Side-chain requirements of an antibody Fv directed at a rice RING-type ubiquitin transferase

The target is a RING-type E3 ubiquitin transferase from Oryza, or possibly one domain of it. Its site combines acidic loops with a hydrophobic surface spanning loops and a helix.

Target sequence: MGVARLDADDAYRDGGFGAVPATSEAIAGLREARLDDEAMIREEECAVCMEDFEAGDKLRAMPCSHCFHERCIFDWLRVSGICPLCRHRLPTEQS

Starting Fv: VH: EVQLQQSGPELVKPGASVKISCKASGYTNLNKRLNWMKQSPEKSLEWIGEIRVPTGEVTDNQKFKAKATLTVDKSSSTAYMQLKSLTSEDSAVYYCARRRMDYWGQGTSVTVSS VL: DIVLTQSPASLAVSLGQRATISCRASESVEGFGFSRVQWYQQKPGQPPKVLIYANIILASGVPARFSGSGSGTDFSLNIHPVEEDDIAMYFCQQNKSGITTFGGGTKLEIK

Co-folded model of the target and the binder:
Amino acid sequence: MGVARLDADDAYRDGGFGAVPATSEAIAGLREARLDDEAMIREEECAVCMEDFEAGDKLRAMPCSHCFHERCIFDWLRVSGICPLCRHRLPTEQS
Amino acid sequence: EVQLQQSGPELVKPGASVKISCKASGYTNLNKRLNWMKQSPEKSLEWIGEIRVPTGEVTDNQKFKAKATLTVDKSSSTAYMQLKSLTSEDSAVYYCARRRMDYWGQGTSVTVSS
Amino acid sequence: DIVLTQSPASLAVSLGQRATISCRASESVEGFGFSRVQWYQQKPGQPPKVLIYANIILASGVPARFSGSGSGTDFSLNIHPVEEDDIAMYFCQQNKSGITTFGGGTKLEIK
């Protein structure tokens, strides 16, 4: 289990990269972005859902500056606390 | 809910061509990528290619480059796939689906027989 | 092209038990921080239905008894507990570089 009751191996045994969720605070604190407000957004699509970004979409930027649809990155970070594009790590529930 | 409506089944002779359509029903904004798949009777799925609807730009699987031509008619919100020089190996169910593949057409059965 | 090999080709499982379907890629399908691997369910006469995308994310409306896992070249779909409604074909799919390939499929039956 680990520590107290959580064993690190047990907590992350399901076999996926970044299988530890980010904290609720780190998720909620992601910077808001919009395609039509962000001239420097480099991605053409959300890496999580694979759909193109469209004007009016609500986006969030990771600290590494990669952008995603808000719902997509929130759903991802509740499962895996790393950036889908570059593996930048947010604070995770393990801590 | 978005639905992709495909044209009906085709029974054709070897050497012929067919053109399969895929039209969004209840989904009027075809500004995304559309994918085509082949499912042969032995059940294996194969990706044929993707067309970017706003531009007509195609990314295809080299295996199907001489067999299939993907196009789109923006005014009718309809994508097309033409299969040419048909042989019995082309008998399959063909699907369109958007890039995320969460919405698939109902499938179009093509049967090539002499 | 990246070849996906599913095993087993056919699987019979008792109601309430665990079904595990394996998908092995001929080369790594990891792009950046995750693997672009999807899992589909297909019932006779119907198009495939996505269950899992981005390797581990449940698609909308899919019960939590489905889960995806794995990395690199080895991926699995787990169904626990298996229900009668789960009788279907299951496919894995990858699109790491924009070129899509599918696994050969696994038929799930209830014994």
């Amino acid at each position: 289990m680990g520590v107290a009751r959580l064993d690190a191996d047990d907590a992350y045994r399901d076999g996926g990269f970044g299988a530890v969720p980010a904290t609720s605070e780190a998720i909620a604190g992601l910077r808001e972005a919009r395609l039509d407000d962000e001239a420097m957004i480099r991605e053409e699509e959300c890496a999580v859902c694979m759909e193109d970004f469209e004007a009016g979409d609500k986006l969030r930027a990771m600290p590494c500056s990669h952008c995603f649809h808000e719902r997509c990155i929130f759903d991802w970070l509740r499962v895996s606390g790393i950036c889908p594009l570059c593996r930048h790590r947010l604070p995770t529930e393990q801590s | 809910e978005v639905q992709l409506q495909q044209s009906g089944p085709e029974l054709v002779k070897p050497g012929a061509s067919v053109k399969i359509s895929c039209k969004a029903s209840g989904y009027t904004n075809l500004n995304k990528r559309l994918n085509w798949m082949k499912q042969s009777p032995e059940k294996s799925l194969e990706w044929i290619g993707e067309i970017r609807v706003p531009t007509g730009e195609v990314t295809d699987n080299q295996k199907f480059k001489a067999k299939a031509t993907l196009t789109v008619d923006k005014s009718s919100s309809t994508a097309y796939m033409q299969l040419k020089s048909l042989t019995s190996e082309d008998s399959a169910v063909y699907y369109c689906a958007r890039r995320r593949m969460d919405y698939w057409g109902q499938g179009t059965s093509v049967t090539v027989s002499s | 092209d990246i070849v996906l090999t599913q095993s087993p080709a056919s699987l019979a499982v008792s109601l309430g038990q665990r079904a595990t379907i394996s998908c092995r890629a001929s080369e790594s399908v990891e792009g950046f921080g995750f693997s672009r691997v999807q899992w589909y369910q297909q019932k006779p006469g119907q198009p495939p239905k996505v269950l899992i995308y981005a390797n581990i994310i449940l698609a909308s409306g899919v019960p939590a008894r489905f889960s995806g896992s794995g990395s690199g070249t080895d991926f699995s779909l787990n169904i626990h507990p298996v229900e009668e409604d789960d009788i279907a074909m299951y496919f894995c799919q990858q699109n790491k570089s924009g070129i899509t390939t599918f696994g050969g499929g696994t038929k799930l039956e209830i014994k």

Structures and binding changes alike are computed predictions, with nothing measured at the bench. Numbering is sequential along each chain; binder residues carry VH or VL, and all others belong to the target. Initially, basic VH residues face E45, E51, D52 and E54, while VL covers V48, M50, W76 and P84. Each round modifies the template, the best design so far, and only improvements carry forward.

1. VL Y53->L and VL I57->Y replace residues resting on V48 and W76, respectively. The predicted direction of binding is downward. No reliable pose emerges, so the cause is unresolved.

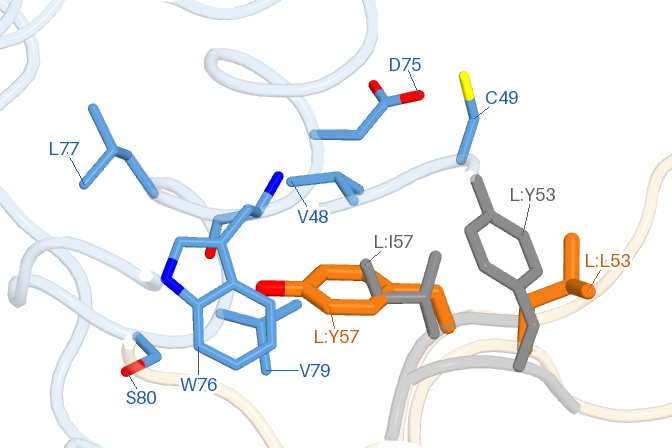
VL Y53->L and VL I57->Y on the earlier pose near V48 and W76, with old side chains gray, new ones orange and target residues blue. Throughout, dashed lines are the polar contacts of just the one model drawn; the discussion ignores those that don't recur across predictions.

2. VH R33->D and VH R52->I replace two arginines salt-bridged to D52. The computed result is a loss relative to the template. The complex is uncertain, but removing both positive charges and adding a carboxylate plausibly turns attraction to D52 into repulsion.

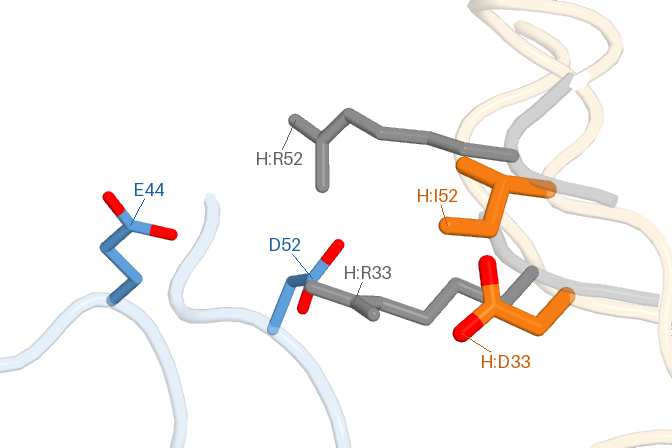
VH R33->D and VH R52->I near E44 and D52.

3. VH R52->N, VL E30->D and VL F34->Y alter, respectively, a salt bridge to D52, marginal contact with F17 and R87, and a ring against A47, W76 and P84. Predicted binding goes down. Without a dependable pose, the three effects cannot be separated.

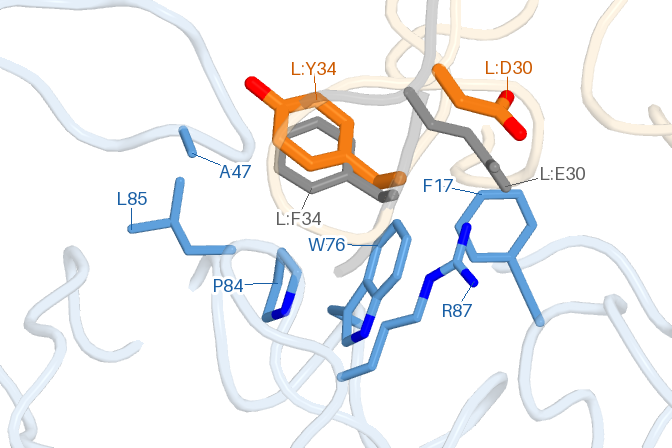
VL F34->Y and VL E30->D near F17, W76, P84 and R87.

4. VH R99->H replaces an arginine that pairs with E45, lies against M50 and hydrogen-bonds to its backbone; VL E30->Y changes a residue grazing F17 and R87. The pair seems to diminish predicted affinity. Placement is uncertain, though histidine probably lacks the reach and charge to replace arginine.

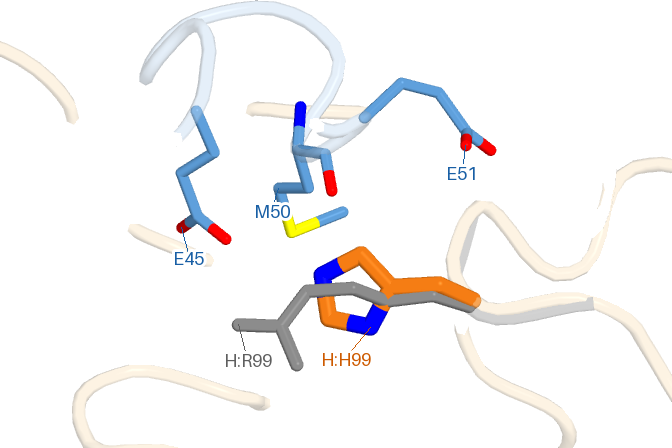
VH R99->H on the earlier pose near E45, M50 and E51.

5. VH R98->H and VL R36->Y replace the salt-bridge partners of E51 and E45, the second arginine also touching M50. Modelled binding moves downward. No pose is trustworthy, but losing two cations beside acidic loops is a likely cost.

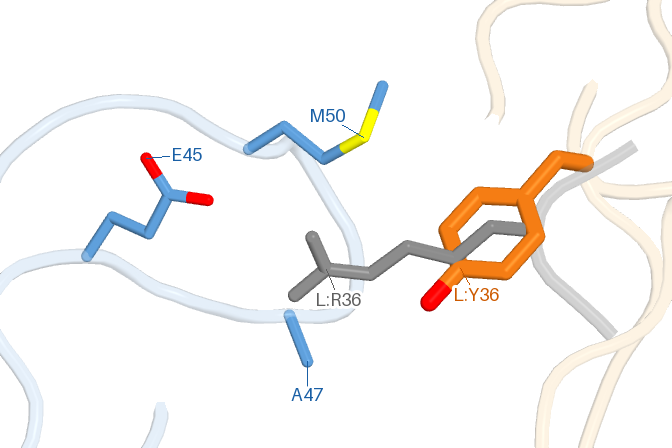
VL R36->Y near E45, A47 and M50.

6. VL G33->H changes a glycine sharing a backbone hydrogen bond with P84, and VL A54->D an alanine skimming V48 and W76. The result is a predicted loss against the template. The geometry is unresolved; crowding at P84 and charge beside hydrophobic residues are both possible causes.

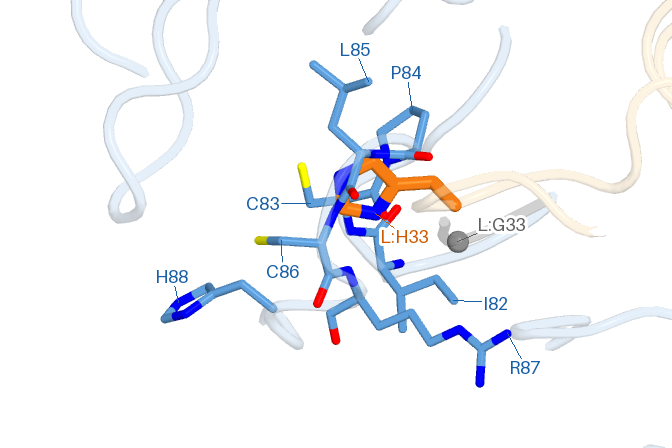
VL G33->H on the earlier pose near P84, L85 and R87.

7. VL F34->V replaces the ring on A47, W76 and P84, while VL I57->F changes another neighbour of W76. Expected binding goes down. No convincing pose is available to explain the decline.

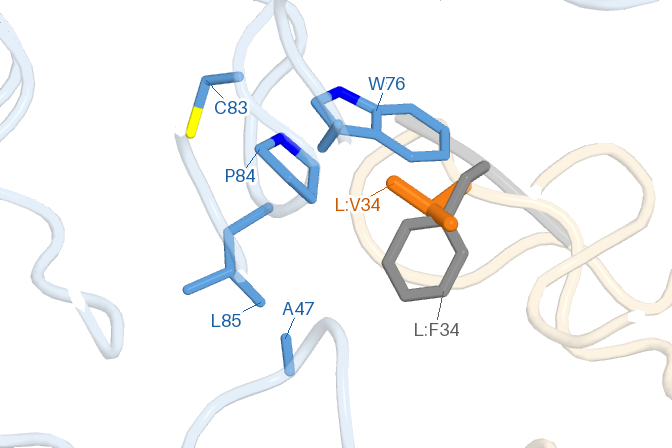
VL F34->V on the earlier pose near A47, W76 and P84.

8. VH R99->Y and VL G33->Y replace the arginine engaging E45 and M50 and the glycine bonded to P84. They appear to diminish computed affinity. The pose is doubtful, but lost charge or added bulk could be responsible.

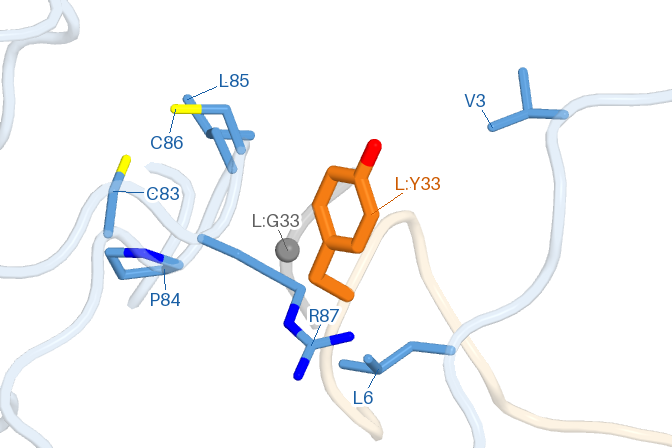
VL G33->Y near P84, L85 and R87.

9. VL I57->L exchanges a CDR-L2 residue on W76 for its isomer. The predicted direction of binding is upward, and the variant becomes the template. Leucine keeps W76 and adds V79, suggesting that branching farther from the backbone fits this helical surface better.

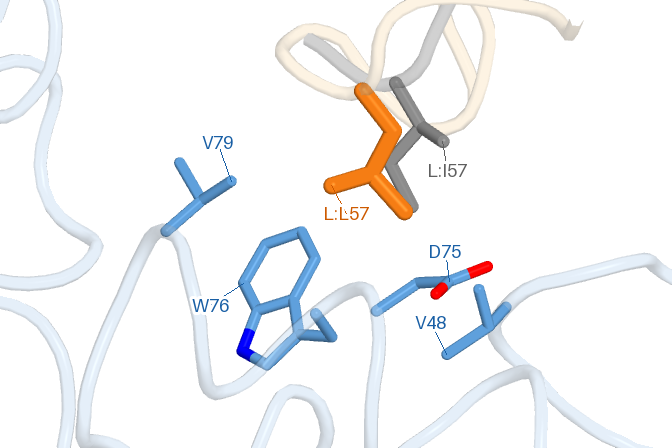
VL I57->L near D75, W76 and V79.

10. VL R36->Y, now alone, replaces the arginine that pairs with E45 and leans on M50. The modelled result is a loss relative to the template. Tyrosine retains M50 and VH K32 gains contact with E51, but neither apparently compensates for the missing salt bridge.

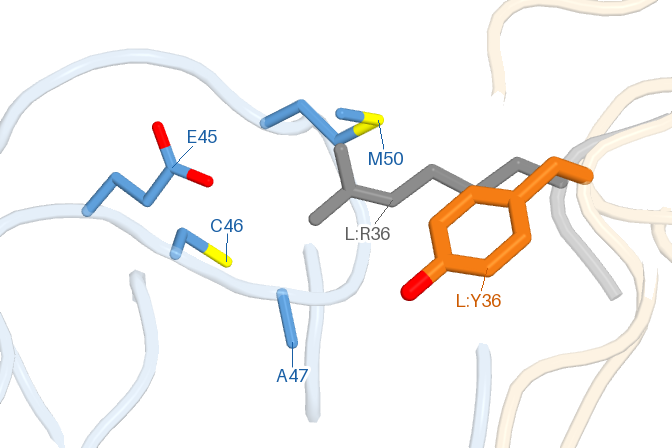
VL R36->Y near E45, C46, A47 and M50.

11. VL F32->K and VL F34->I replace two CDR-L1 rings, the first on L85, the second on A47 and P84, with a backbone bond to the latter. Predicted binding goes up, and both enter the template. In a shifted pose, the lysine pairs with E45 and touches A47, the isoleucine meets V48, W76 and P84, and VH K32 contacts E51. Charge complementarity, hydrophobic fit or both may account for the gain.

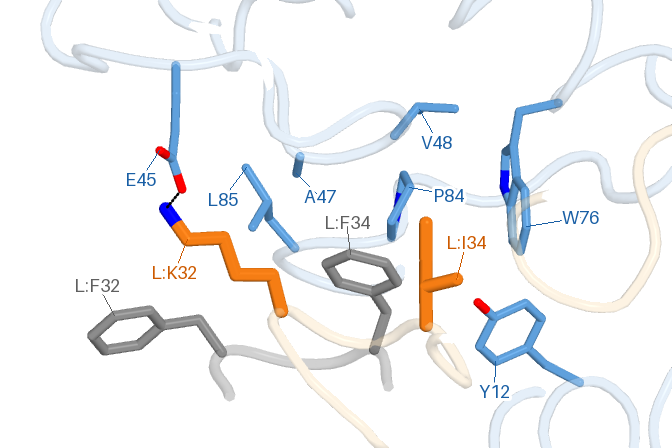
VL F32->K and VL F34->I near E45, V48, W76 and P84.

12. VL R36->L replaces an arginine now hydrogen-bonded to the backbone of A47 and V48 and resting on M50. This seems to diminish predicted affinity. The pose moves, leucine only brushes A47, V48 and P84, and VH K32 loses contacts with E51 and D52. As in round 10, the position appears to need a long, charged hydrogen-bond donor.

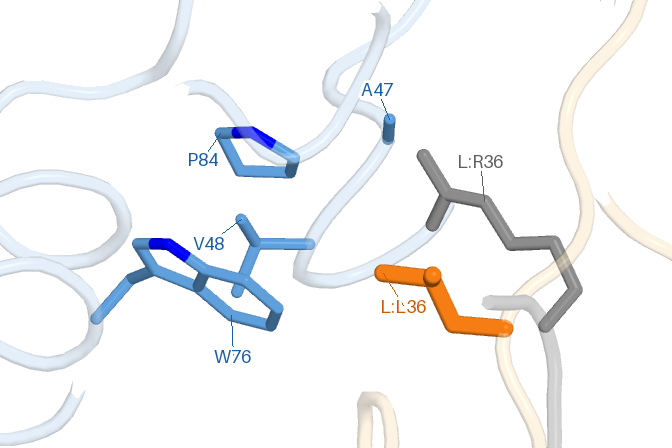
VL R36->L near A47, V48 and P84, with the old binder superposed on the new pose.

13. VL G33->S alters a residue lightly touching P84 and R87, and VL A54->E one at the edge of V48 and W76. Computed binding moves sharply downward. No credible pose results; as in round 6, losing glycine's flexibility or placing an acid on hydrophobic surface may be costly.

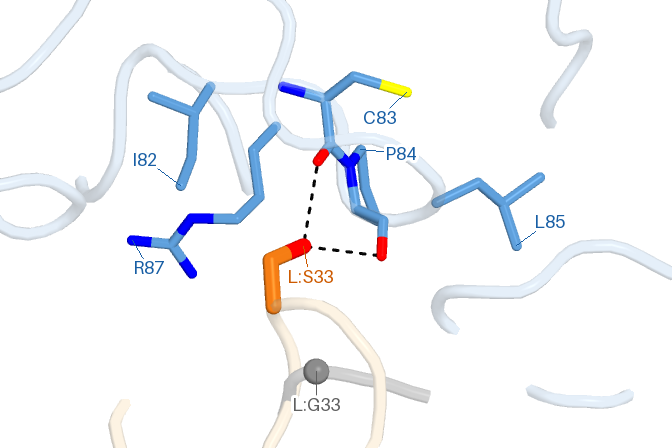
VL G33->S near P84, L85 and R87.

14. VL G33->I changes the same glycine, and VL N55->I a residue scarcely reaching G15. The result is a predicted loss against the template. The isoleucines meet L85 and F17, respectively, and the shifted pose brings VH R52 to E44 and VL A54 to W76. VH K32 loses contacts with E51 and D52, but the balance of contacts does not clearly explain the decline.

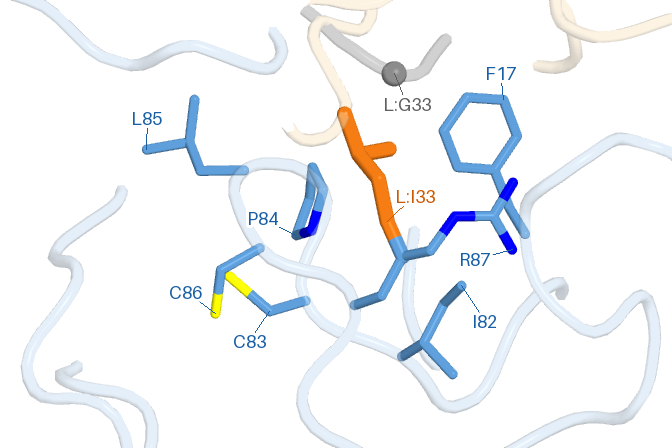
VL G33->I near F17, P84 and L85.

15. VH R100->G removes a side chain on C49 and E51, VH M101->R changes one without steady target contact, and VL A54->V enlarges one bordering V48 and W76. Expected binding goes up, and all three join the template. The pose adjusts: valine settles on V48, M50 and W76, glycine skims C49 and M50, and the new arginine lies against R71 despite their like charges. VH E1 pairs with R71, and the backbones of VH R33 and VH R99 bond to E51, although VL E30 loses a salt bridge to R87 and VH K32 gives up some contact. Fuller hydrophobic packing is a plausible contributor, but no replacement is isolated.

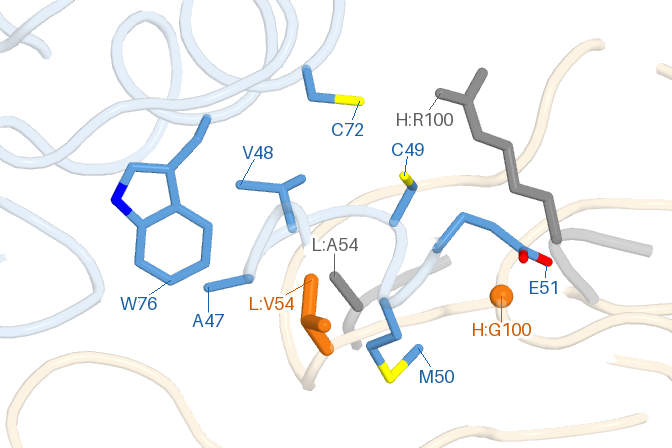
VL A54->V and VH R100->G near V48, M50, E51 and W76.

16. VL L57->P replaces the leucine now spanning D75, W76 and V79. It seems to diminish predicted affinity greatly. Proline keeps only W76 in a displaced pose; VH R101 gains a salt bridge to D75, but those from VH E1 to R71 and VH K32 to E54 break. Proline's short reach and constrained backbone probably suit this helix-facing position poorly.

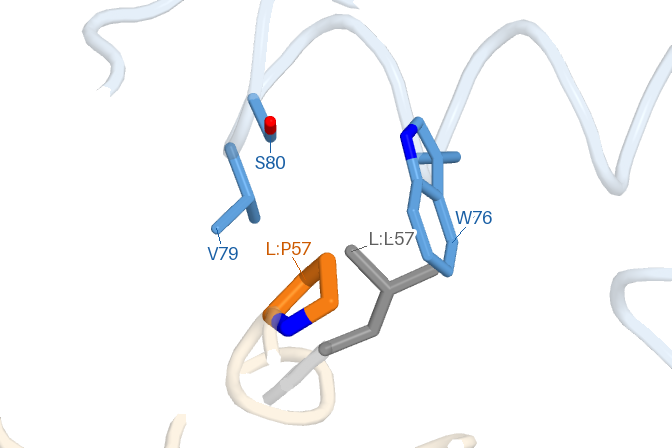
VL L57->P near W76, V79 and S80, with the old binder superposed on the new pose.

17. VL I56->L replaces a residue on G15, W76 and V79, and VL L57->F its neighbour on D75, W76 and V79. The modelled direction of binding is steeply downward. Both retain only W76, and the altered pose separates VH E1 and VH R101 from R71. Touching W76 without covering V79 appears insufficient.

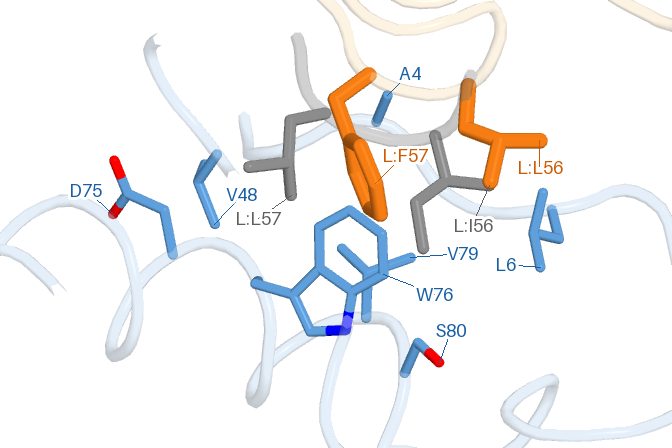
VL I56->L and VL L57->F near D75, W76 and V79.

18. VH K32->L replaces a lysine touching E51 and paired with E54; VL I56->M changes the residue on G15, W76 and V79. The computed result is a loss relative to the template. Leucine makes no lasting contact, and methionine holds W76 and V79 but releases G15. As the pose moves, VH R98 pairs with E51 while VH E1 leaves R71. Losing the E54 salt bridge plausibly contributes.

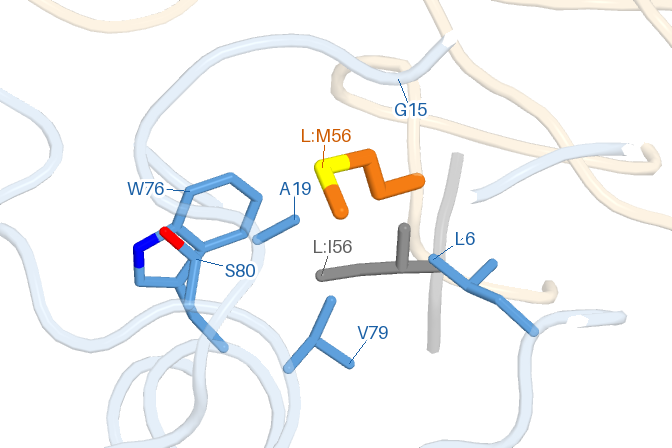
VL I56->M near G15, W76 and V79.

The best design is the template from round 15, predicted to bind far better than the start. It carries VH R100->G, VH M101->R, VL F32->K, VL F34->I, VL A54->V and VL I57->L.

Final Fv: VH: EVQLQQSGPELVKPGASVKISCKASGYTNLNKRLNWMKQSPEKSLEWIGEIRVPTGEVTDNQKFKAKATLTVDKSSSTAYMQLKSLTSEDSAVYYCARRGRDYWGQGTSVTVSS VL: DIVLTQSPASLAVSLGQRATISCRASESVEGKGISRVQWYQQKPGQPPKVLIYVNILLASGVPARFSGSGSGTDFSLNIHPVEEDDIAMYFCQQNKSGITTFGGGTKLEIK

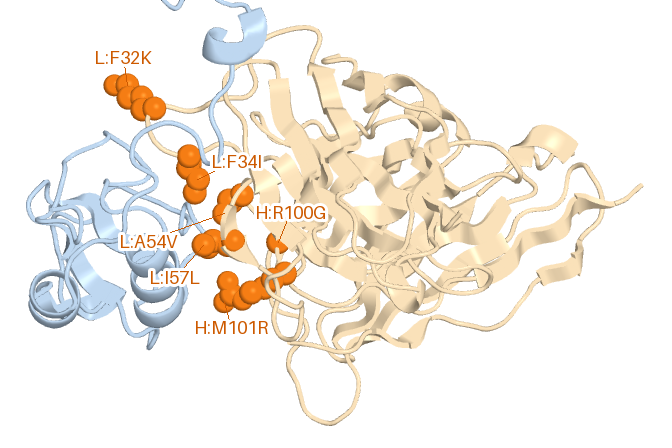
The final complex, with the target pale blue, the binder pale orange and side chains differing from the start as orange spheres.

The predictions favor long, basic side chains opposite the acidic loops: VH K32 at E51 and E54, VH R33 and VH R52 at D52, and VH R99 and VL R36 at E45 and M50. Of these, only VL R36 is tested alone. Over V48, W76, V79 and P84, they favor branched aliphatic residues, namely VL I34, VL V54, VL I56 and VL L57, beside the ring of VL Y53. Shape matters here, since leucine outperforms even isoleucine at VL position 57.

The same predictions argue against stripping charge from those basic positions and against proline at VL position 57. More tentatively, because the replacements come in combination, they disfavor aromatic rings there and acids at VL position 54, and they favor keeping VL G33 as glycine against the backbone of P84.